The target is the transcription regulator PadR N-terminal domain-containing protein.

Target sequence: MQFVILGLLLSGPLSLYDLQKRFAAGISLFYSASSGSIQRALQHLAADGAVVVADADDSRRGRKVHAITDDGRQRWRAFMLAPIADGTDAETIVLAKVFLLGRLEAPEDRSAVVRGIRAHIDSSTGILRALADDVDARSAGLDDDARRVFTFQRATLDYGLRSHALLRQWIDEVGGQA

Starting minibinder sequence: SKSIFLFTFDVEDSNGTRLLIIVIVDDDGKITIYVYEKDKDGDDSLIKKTYEDGKLKEVKKLK

Modelled complex:
């Protein structure tokens, strides 16, 4: 949550409403966000010195805006360049980094992020392929009834392998544009 | 909420041979694979495999 907000603030100060609109416009398709969660993330960012709160210049209802600080920029860049940890949110983080990739101005930084994403996909694929080989070897002696059950359990792993192959092709195309 | 590789293989045949494989991801992003096998003679084994940062770090026989 926090790094997506920081990435959105790179182009200038935004109100809570502006951020809610940005999330509703498409970010929520891959990144879960509620109005309450955005507000809490902004409070944490302000408390940590990554964001400062100011009054909006345009007299519309005394609206507060949130501006990213130099510390906030450094935290956002560090997160973008950081390795992707394995976990259930890894694909969400990949998509969020690609969504924000164009906000890195330096081409070498964009390329480093793509290399980190590719390395993560290759590592994940390697684990799934090792699991598939191991599981297939251990299933060789199953009788017909057990093999029928195994076949559909194995199909869920095959889905994981196929989805990683798709991500790998996609990130190479993204890398051609970085 | 923390499981990217939440797979289960759980099969038992008519001779009592069993294969149980459970994949778990913990809060640190470590991936643990438990492999339980029982053969037709009732002899069993339990192996734990641990991955950190995409690399196999441990293979330990627990039984």
């Amino acid at each position: 949550m926090q790094f997506v907000i920081l990435g959105l603030l790179l182009s200038g100060p935004l109100s809570l409403y502006d951020l809610q609109k940005r999330f509703a416009a498409g970010i929520s398709l891959f990144y879960s966000a509620s109005s309450g969660s955005i507000q809490r993330a902004l409070q944490h960012l302000a408390a940590d010195g990554a964001v400062v709160v100011a009054d909006a210049d345009d007299s519309r209802r005394g609206r507060k805006v949130h501006a990213i600080t130099d510390d906030g920029r450094q935290r956002w860049r560090a997160f973008m360049l950081a390795p992707i940890a394995d976990g259930t949110d890894a694909e969400t983080i990949v998509l969020a980094k690609v969504f924000l990739l164009g906000r890195l101005e330096a081409p070498e930084d964009r390329s480093a992020v793509v290399r980190g994403i590719r390395a993560h996909i290759d590592s994940s694929t390697g684990i799934l392929r090792a699991l598939a080989d191991d599981v297939d070897a251990r299933s060789a002696g199953l009788d017909d009834d057990a093999r029928r059950v195994f076949t559909f359990q194995r199909a869920t792993l095959d889905y994981g392998l196929r989805s990683h192959a798709l991500l790998r092709q996609w990130i190479d195309e993204v890398g051609g544009q970085a | 909420s923390k499981s990217i590789f939440l797979f289960t293989f759980d099969v038992e045949d008519s001779n009592g041979t069993r294969l149980l494989i459970i994949v778990i991801v913990d809060d640190d992003g470590k991936i643990t694979i438990y492999v339980y096998e029982k053969d037709k003679d009732g002899d069993d084994s339990l192996i734990k495999k641990t991955y950190e940062d995409g690399k196999l770090k441990e293979v330990k026989k627990l039984k």

Every structure and every effect on binding described here is a computational prediction, not a measurement.

## Tyrosine at position 54

How should a mutant with tyrosine in place of the binder's Gly54 rank against the starting design? Far below it in predicted binding. This loop glycine only grazes the target's Asp86, Ser123 and Ile127, and with tyrosine there the binder cannot be placed reliably. The loop may lack room for a ring, or need a backbone shape that glycine adopts easily. The starting design remains the current lead.

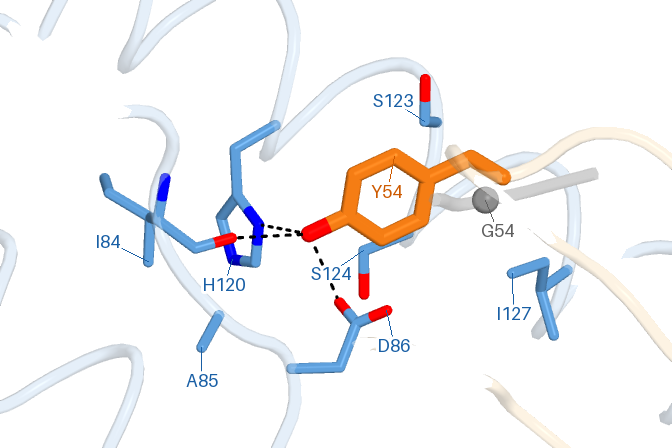
Tyrosine in place of Gly54 near the target's Asp86, Ser123 and Ile127, with the old residue gray, the new one orange and target residues blue. The close-ups each come from a single predicted structure, whose polar contacts are dashed; some don't hold up in repeat predictions, and the text doesn't count them.

## Glutamine at position 19

Is it true that glutamine in place of the binder's Leu19 would leave binding unaffected? No, binding is predicted to drop sharply. Leu19, on the second strand, rests against the target's Arg138, whereas the mutant has no convincing bound arrangement. Arginine has a hydrocarbon stem beneath its charged tip, which may suit leucine better than a polar amide.

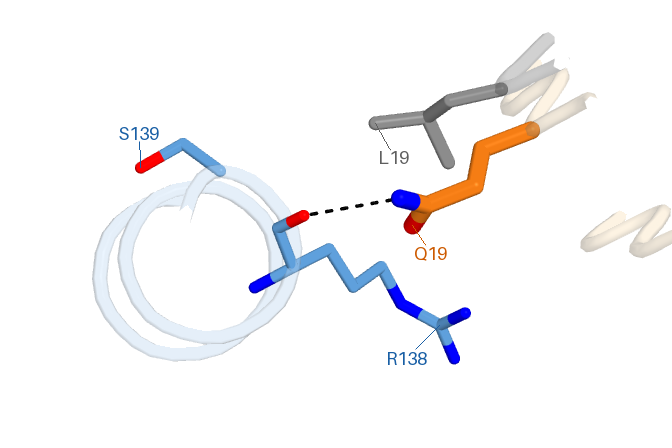
Glutamine in place of Leu19, beside the target's Arg138 and Ser139.

## Histidine at position 53

Will histidine in place of Asp53 let the binder engage the target more strongly? No, predicted binding is about as strong, and the current lead stays. The loop aspartate just brushes the target's Ser123, and histidine brushes both Ser123 and Asp86. Such marginal contacts probably contribute little with either side chain.

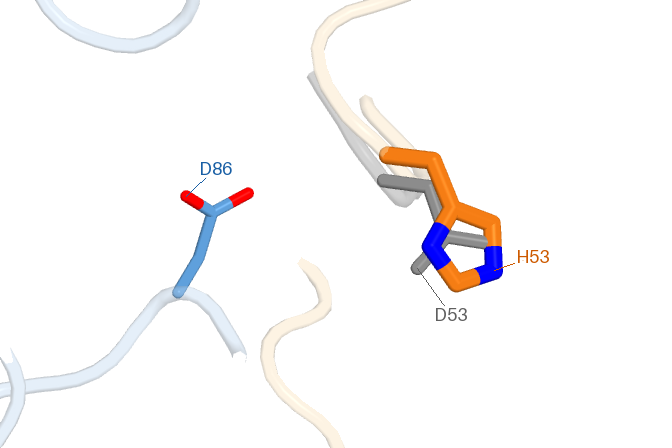
Histidine in place of Asp53, near the target's Asp86.

## Histidine at position 33

Is histidine in place of the binder's Ile33 predicted to improve on the current lead? No, it is a large step backward. Ile33, on the third strand, makes a hydrophobic contact with the target's Leu131. No dependable complex emerges with histidine, plausibly because its polar ring is a poor partner for a leucine that offers no hydrogen bonds.

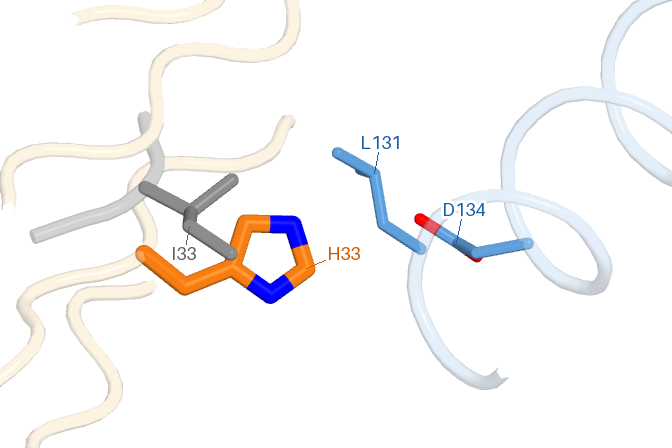
Histidine in place of Ile33, with the target's Leu131 and Asp134.

## Leucine at position 9

Where should a mutant with leucine in place of the binder's Phe9 rank against the current lead? Far above it in predicted binding, so it takes over as lead. From the first strand, phenylalanine touches the target's Val135, Phe150, Gln153, Arg154 and Leu157. Leucine keeps only Phe150 and Gln153, and the binder's Phe7 also parts from the target's Leu128. The lost contacts do not explain the gain, though a smaller side chain may let the strand settle more comfortably against the target's helices.

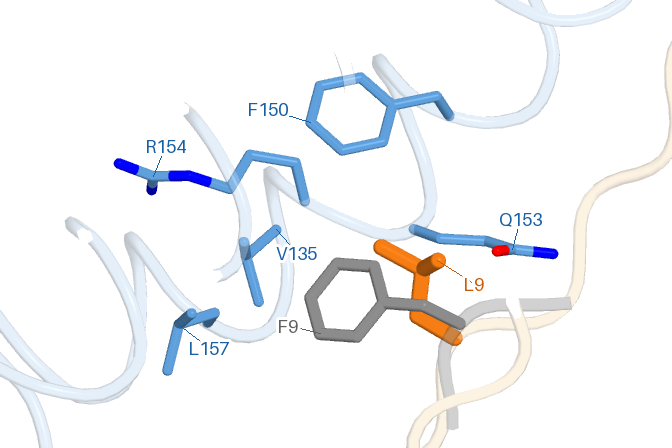
Leucine in place of Phe9, among the target's Val135, Phe150, Gln153, Arg154 and Leu157.

## Glutamate at position 35

Would glutamate in place of the binder's Val35 leave binding as it is? No, predicted binding falls steeply. Valine, on the third strand, lies against the target's Arg138. Glutamate could in principle pair with that arginine, yet the mutant finds no clear position on the target. The binder's Glu37 already forms that salt bridge, so another acid may crowd like charges together while removing a nonpolar contact.

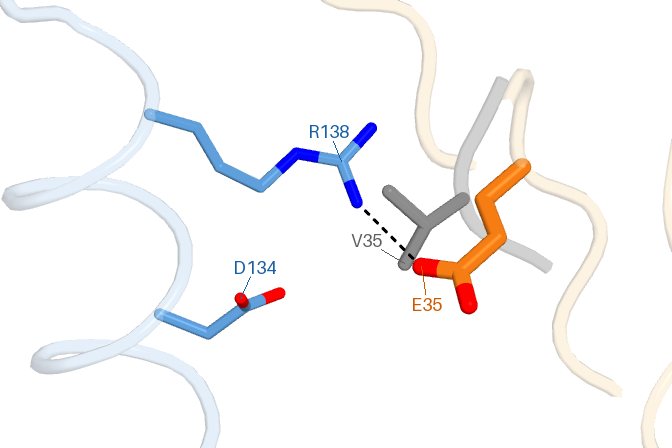
Glutamate in place of Val35, near the target's Asp134 and Arg138.

## Tyrosine at position 14

Will tyrosine in place of Ser14 give the binder a firmer hold? No, the predicted hold is weaker. This loop serine hydrogen-bonds to the target's Asp143 through both backbone and side chain. Tyrosine keeps the backbone bond, but its ring simply leans on the aspartate. A bulky aromatic group may be an awkward neighbor for that charged residue.

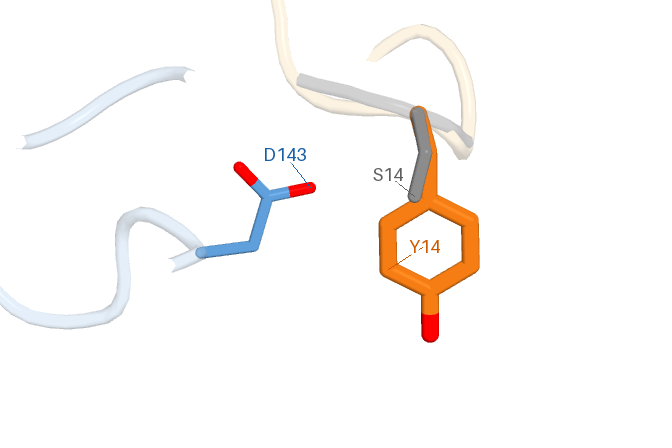
Tyrosine in place of Ser14, beside the target's Asp143.

## Lysine at position 14

Is lysine in place of the binder's Ser14 expected to be an improvement? No, it comes out roughly equal, and serine stays. Lysine also keeps the backbone hydrogen bond to the target's Asp143 and loses the side-chain one. That suggests serine's hydroxyl is dispensable, although lysine's positive charge could be compensating near the acid.

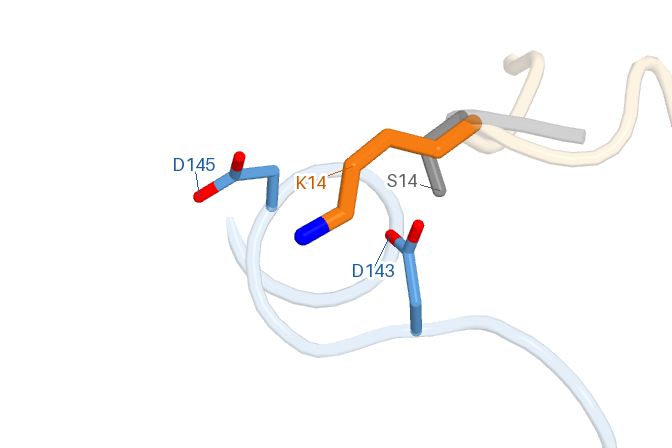
Lysine in place of Ser14, near the target's Asp143 and Asp145.

## Phenylalanine at position 51

How should phenylalanine in place of the binder's Tyr51 rank against the current lead? Below it in predicted binding. Either ring, projecting from the fourth strand, meets the target's Ile127, so the contacts leave the decline unexplained. The only chemical difference is tyrosine's hydroxyl, which may suit partly exposed surroundings.

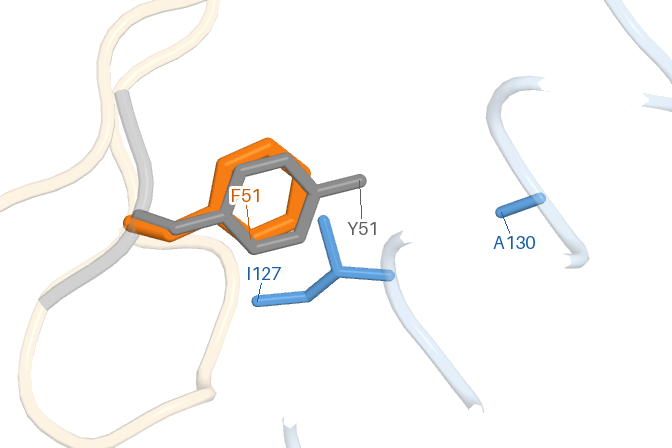
Phenylalanine in place of Tyr51, with the target's Ile127 and Ala130.

## Isoleucine at position 9

Is it true that isoleucine in place of the binder's Leu9 would leave binding unaffected? Yes, predicted binding is essentially the same, and leucine is retained. Isoleucine preserves the contacts with the target's Phe150 and Gln153 and adds Val135. The site seems to accept either branching pattern in an aliphatic side chain of this size.

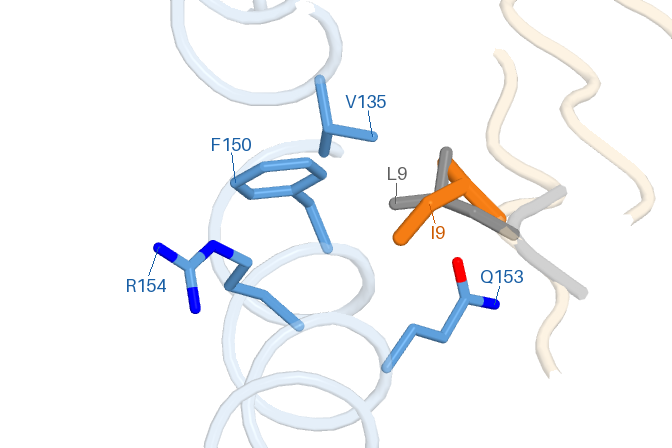
Isoleucine in place of Leu9, among the target's Val135, Phe150 and Gln153.

## Asparagine at position 13

Will asparagine in place of Asp13 let the binder engage the target more strongly? Yes, the prediction is stronger binding, and this change joins Leu9 in the current lead. The aspartate, on the first strand, puts a negative charge close to the target's Asp143. Asparagine hydrogen-bonds to the target's backbone at Gly141 and Asp143 and nestles against Leu142 and Asp143. Trading repulsion for a neutral hydrogen-bond donor probably accounts for the gain, which comes even as the binder's Ile31 loses touch with the target's Asp86.

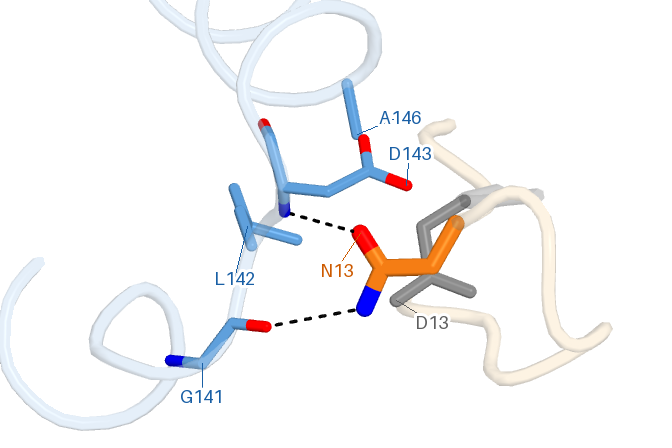
Asparagine in place of Asp13, beside the target's Gly141, Leu142 and Asp143.

## Isoleucine at position 13

Is isoleucine in place of the binder's Asn13 predicted to improve on the current lead? No, it is a major setback. Isoleucine touches the target's Asp143 and Ala146 but cannot make asparagine's hydrogen bonds, and the neighboring binder residue Ser14 loses its bonds to Asp143 too. The binder's Val11 shifts from the target's Val149 to Ala146, and its Ile31 regains the target's Asp86. Apparently this packing cannot replace the polar network along the target's loop.

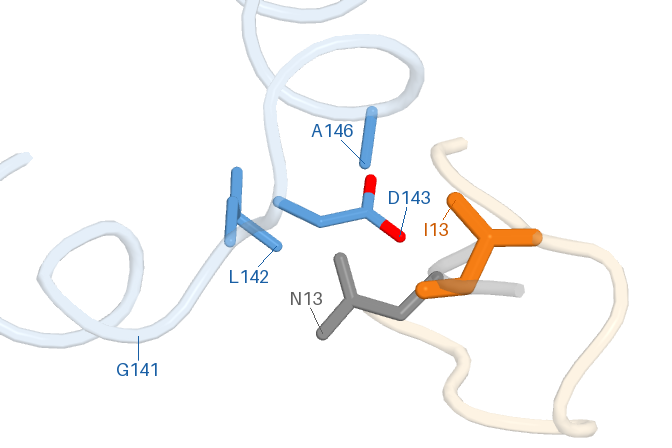
Isoleucine in place of Asn13, with the target's Gly141, Leu142, Asp143 and Ala146.

## Tryptophan at position 7

Where should a mutant with tryptophan in place of the binder's Phe7 rank? Above the current lead in predicted binding, so the change is carried forward. In the design it replaces, this first-strand phenylalanine contacts only the target's Leu157. Tryptophan spans Leu131, Val135 and Leu157 and hydrogen-bonds to Thr156, so both its broad surface and its ring NH may help. Elsewhere, the binder's Ile31 recovers contact with the target's Asp86, while its Gly29 loses a backbone bond to that residue and its Val23 leaves the target's Leu131.

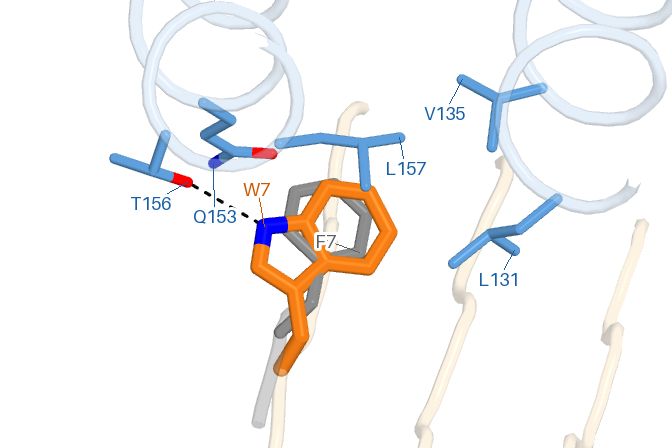
Tryptophan in place of Phe7, among the target's Leu131, Val135, Thr156 and Leu157.

## Lysine at position 14, alongside Asn13

With Asn13 and Trp7 now in the binder, would lysine in place of Ser14 leave binding unaffected? Yes, the prediction hardly moves, and serine again stays. The backbone hydrogen bond to the target's Asp143 survives while the side-chain bond disappears, supporting the idea that the backbone does the important work here.

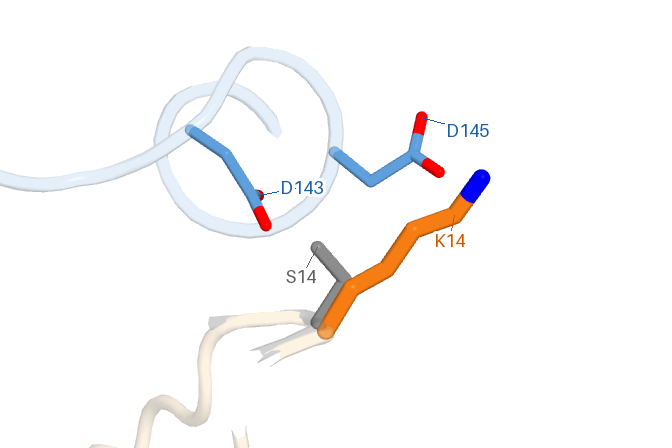
Lysine in place of Ser14, with the target's Asp143 and Asp145.

## Phenylalanine at position 51, alongside Trp7

Will phenylalanine in place of Tyr51 help this version of the binder engage more strongly? No, it is predicted to bind less strongly. The ring keeps the target's Ile127 and adds Ala130. The binder's Leu6 and Val23 pick up the target's Gly87 and Leu131, respectively, and its Val25 moves from the target's Gly87 to Asp86. None of this clearly explains the loss, but the same result in two backgrounds suggests that the hydroxyl matters.

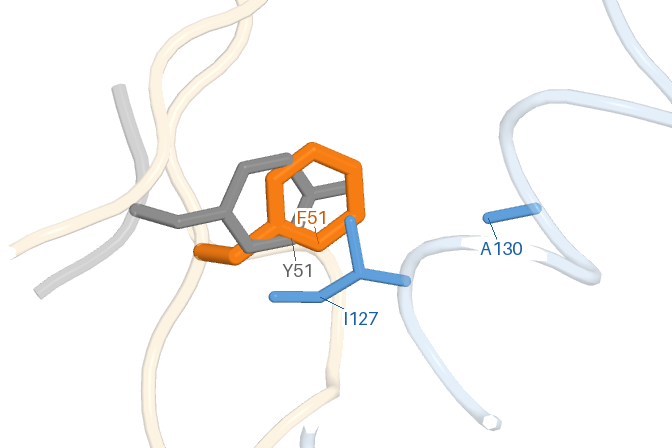
Phenylalanine in place of Tyr51, beside the target's Ile127 and Ala130.

## Isoleucine at position 35

Is isoleucine in place of the binder's Val35 predicted to be an advance? No, it is roughly equal, so valine remains. Isoleucine still meets the target's Arg138 and also reaches Asp134. The binder's Val23 regains the target's Leu131, and its Lys49 no longer sits near the like charge of Arg138. Set beside the glutamate result, this suggests that nonpolar character matters more here than one extra carbon.

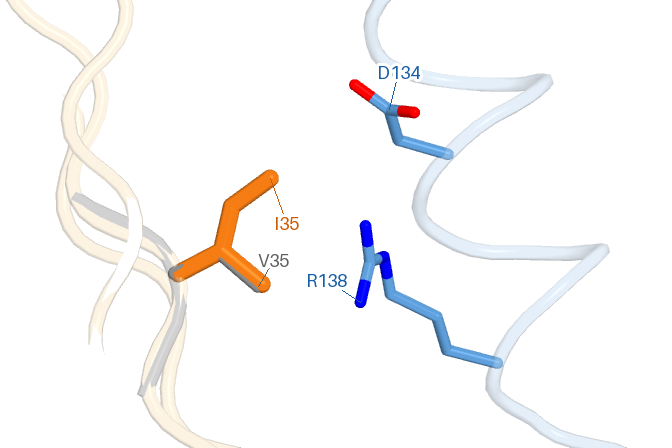
Isoleucine in place of Val35, near the target's Asp134 and Arg138.

## Tyrosine at position 9

How should tyrosine in place of the binder's Leu9 rank against the current lead? Far below it in predicted binding. Leucine fits against the target's Phe150 and Gln153, whereas the mutant's placement is uncertain. Since phenylalanine also fares much worse than leucine and isoleucine matches it, aromatic rings are probably too bulky for this site.

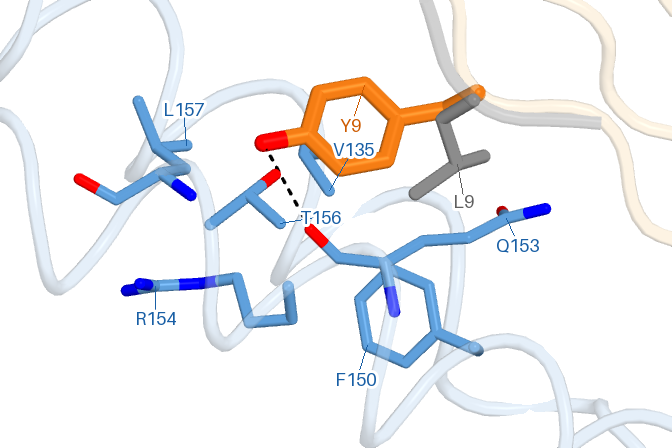
Tyrosine in place of Leu9, among the target's Val135, Phe150, Gln153 and Leu157.

## Tyrosine at position 7

Is it true that tyrosine in place of the binder's Trp7 would make no difference? No, predicted binding drops. Tyrosine keeps the target's Leu157 and hydrogen-bonds to the backbone of Gln153, but gives up Leu131, Val135 and the bond to Thr156. The binder's Val25 also gains contact with the target's Asp86. A different hydrogen bond seems unable to make up for tryptophan's wider reach.

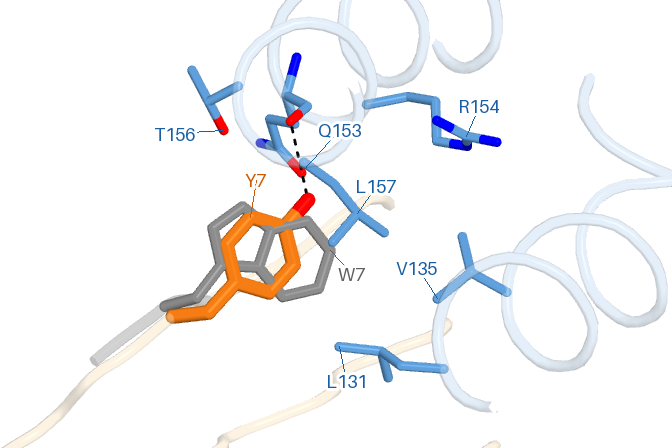
Tyrosine in place of Trp7, with the target's Leu131, Val135, Gln153, Thr156 and Leu157.

## What the predictions favor

The best design combines leucine in place of Phe9, asparagine in place of Asp13 and tryptophan in place of Phe7. Its interface is modelled with confidence, and its predicted binding is far better than the starting design's.

Final sequence: SKSIFLWTLDVENSNGTRLLIIVIVDDDGKITIYVYEKDKDGDDSLIKKTYEDGKLKEVKKLK

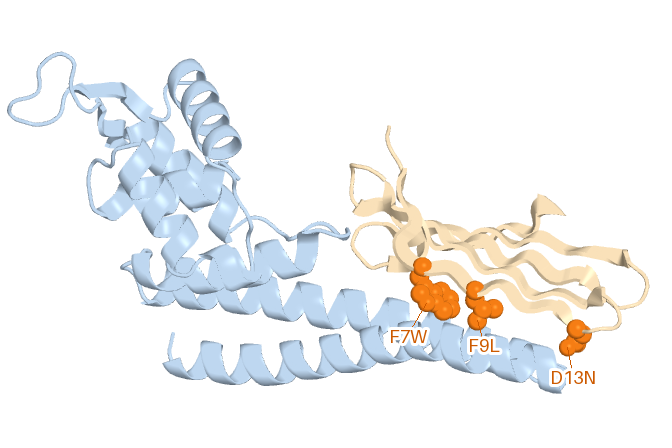
The whole final complex, with the target pale blue, the binder pale orange and the changed side chains Trp7, Leu9 and Asn13 as orange spheres.

On the binder's first strand, the predictions favor tryptophan at position 7 to cover the target's Leu131, Val135 and Leu157 and bond to Thr156, and leucine or isoleucine at 9 against the target's Phe150 and Gln153. The target's loop from Gly141 to Asp143 is best met by asparagine at binder position 13, with serine or lysine at 14 supplying a backbone hydrogen bond.

Across the rest of the binder, they favor nonpolar side chains: Leu19 and valine or isoleucine at 35 against the target's Arg138, and Ile33 against the target's Leu131. Near the target's Ile127, the binder does best keeping Tyr51 with its hydroxyl, and Gly54.

They disfavor aromatic rings at binder position 9, tyrosine at 14 or 54, smaller rings at 7, an acidic or purely hydrophobic side chain at 13, and polar or charged replacements at 19, 33 and 35.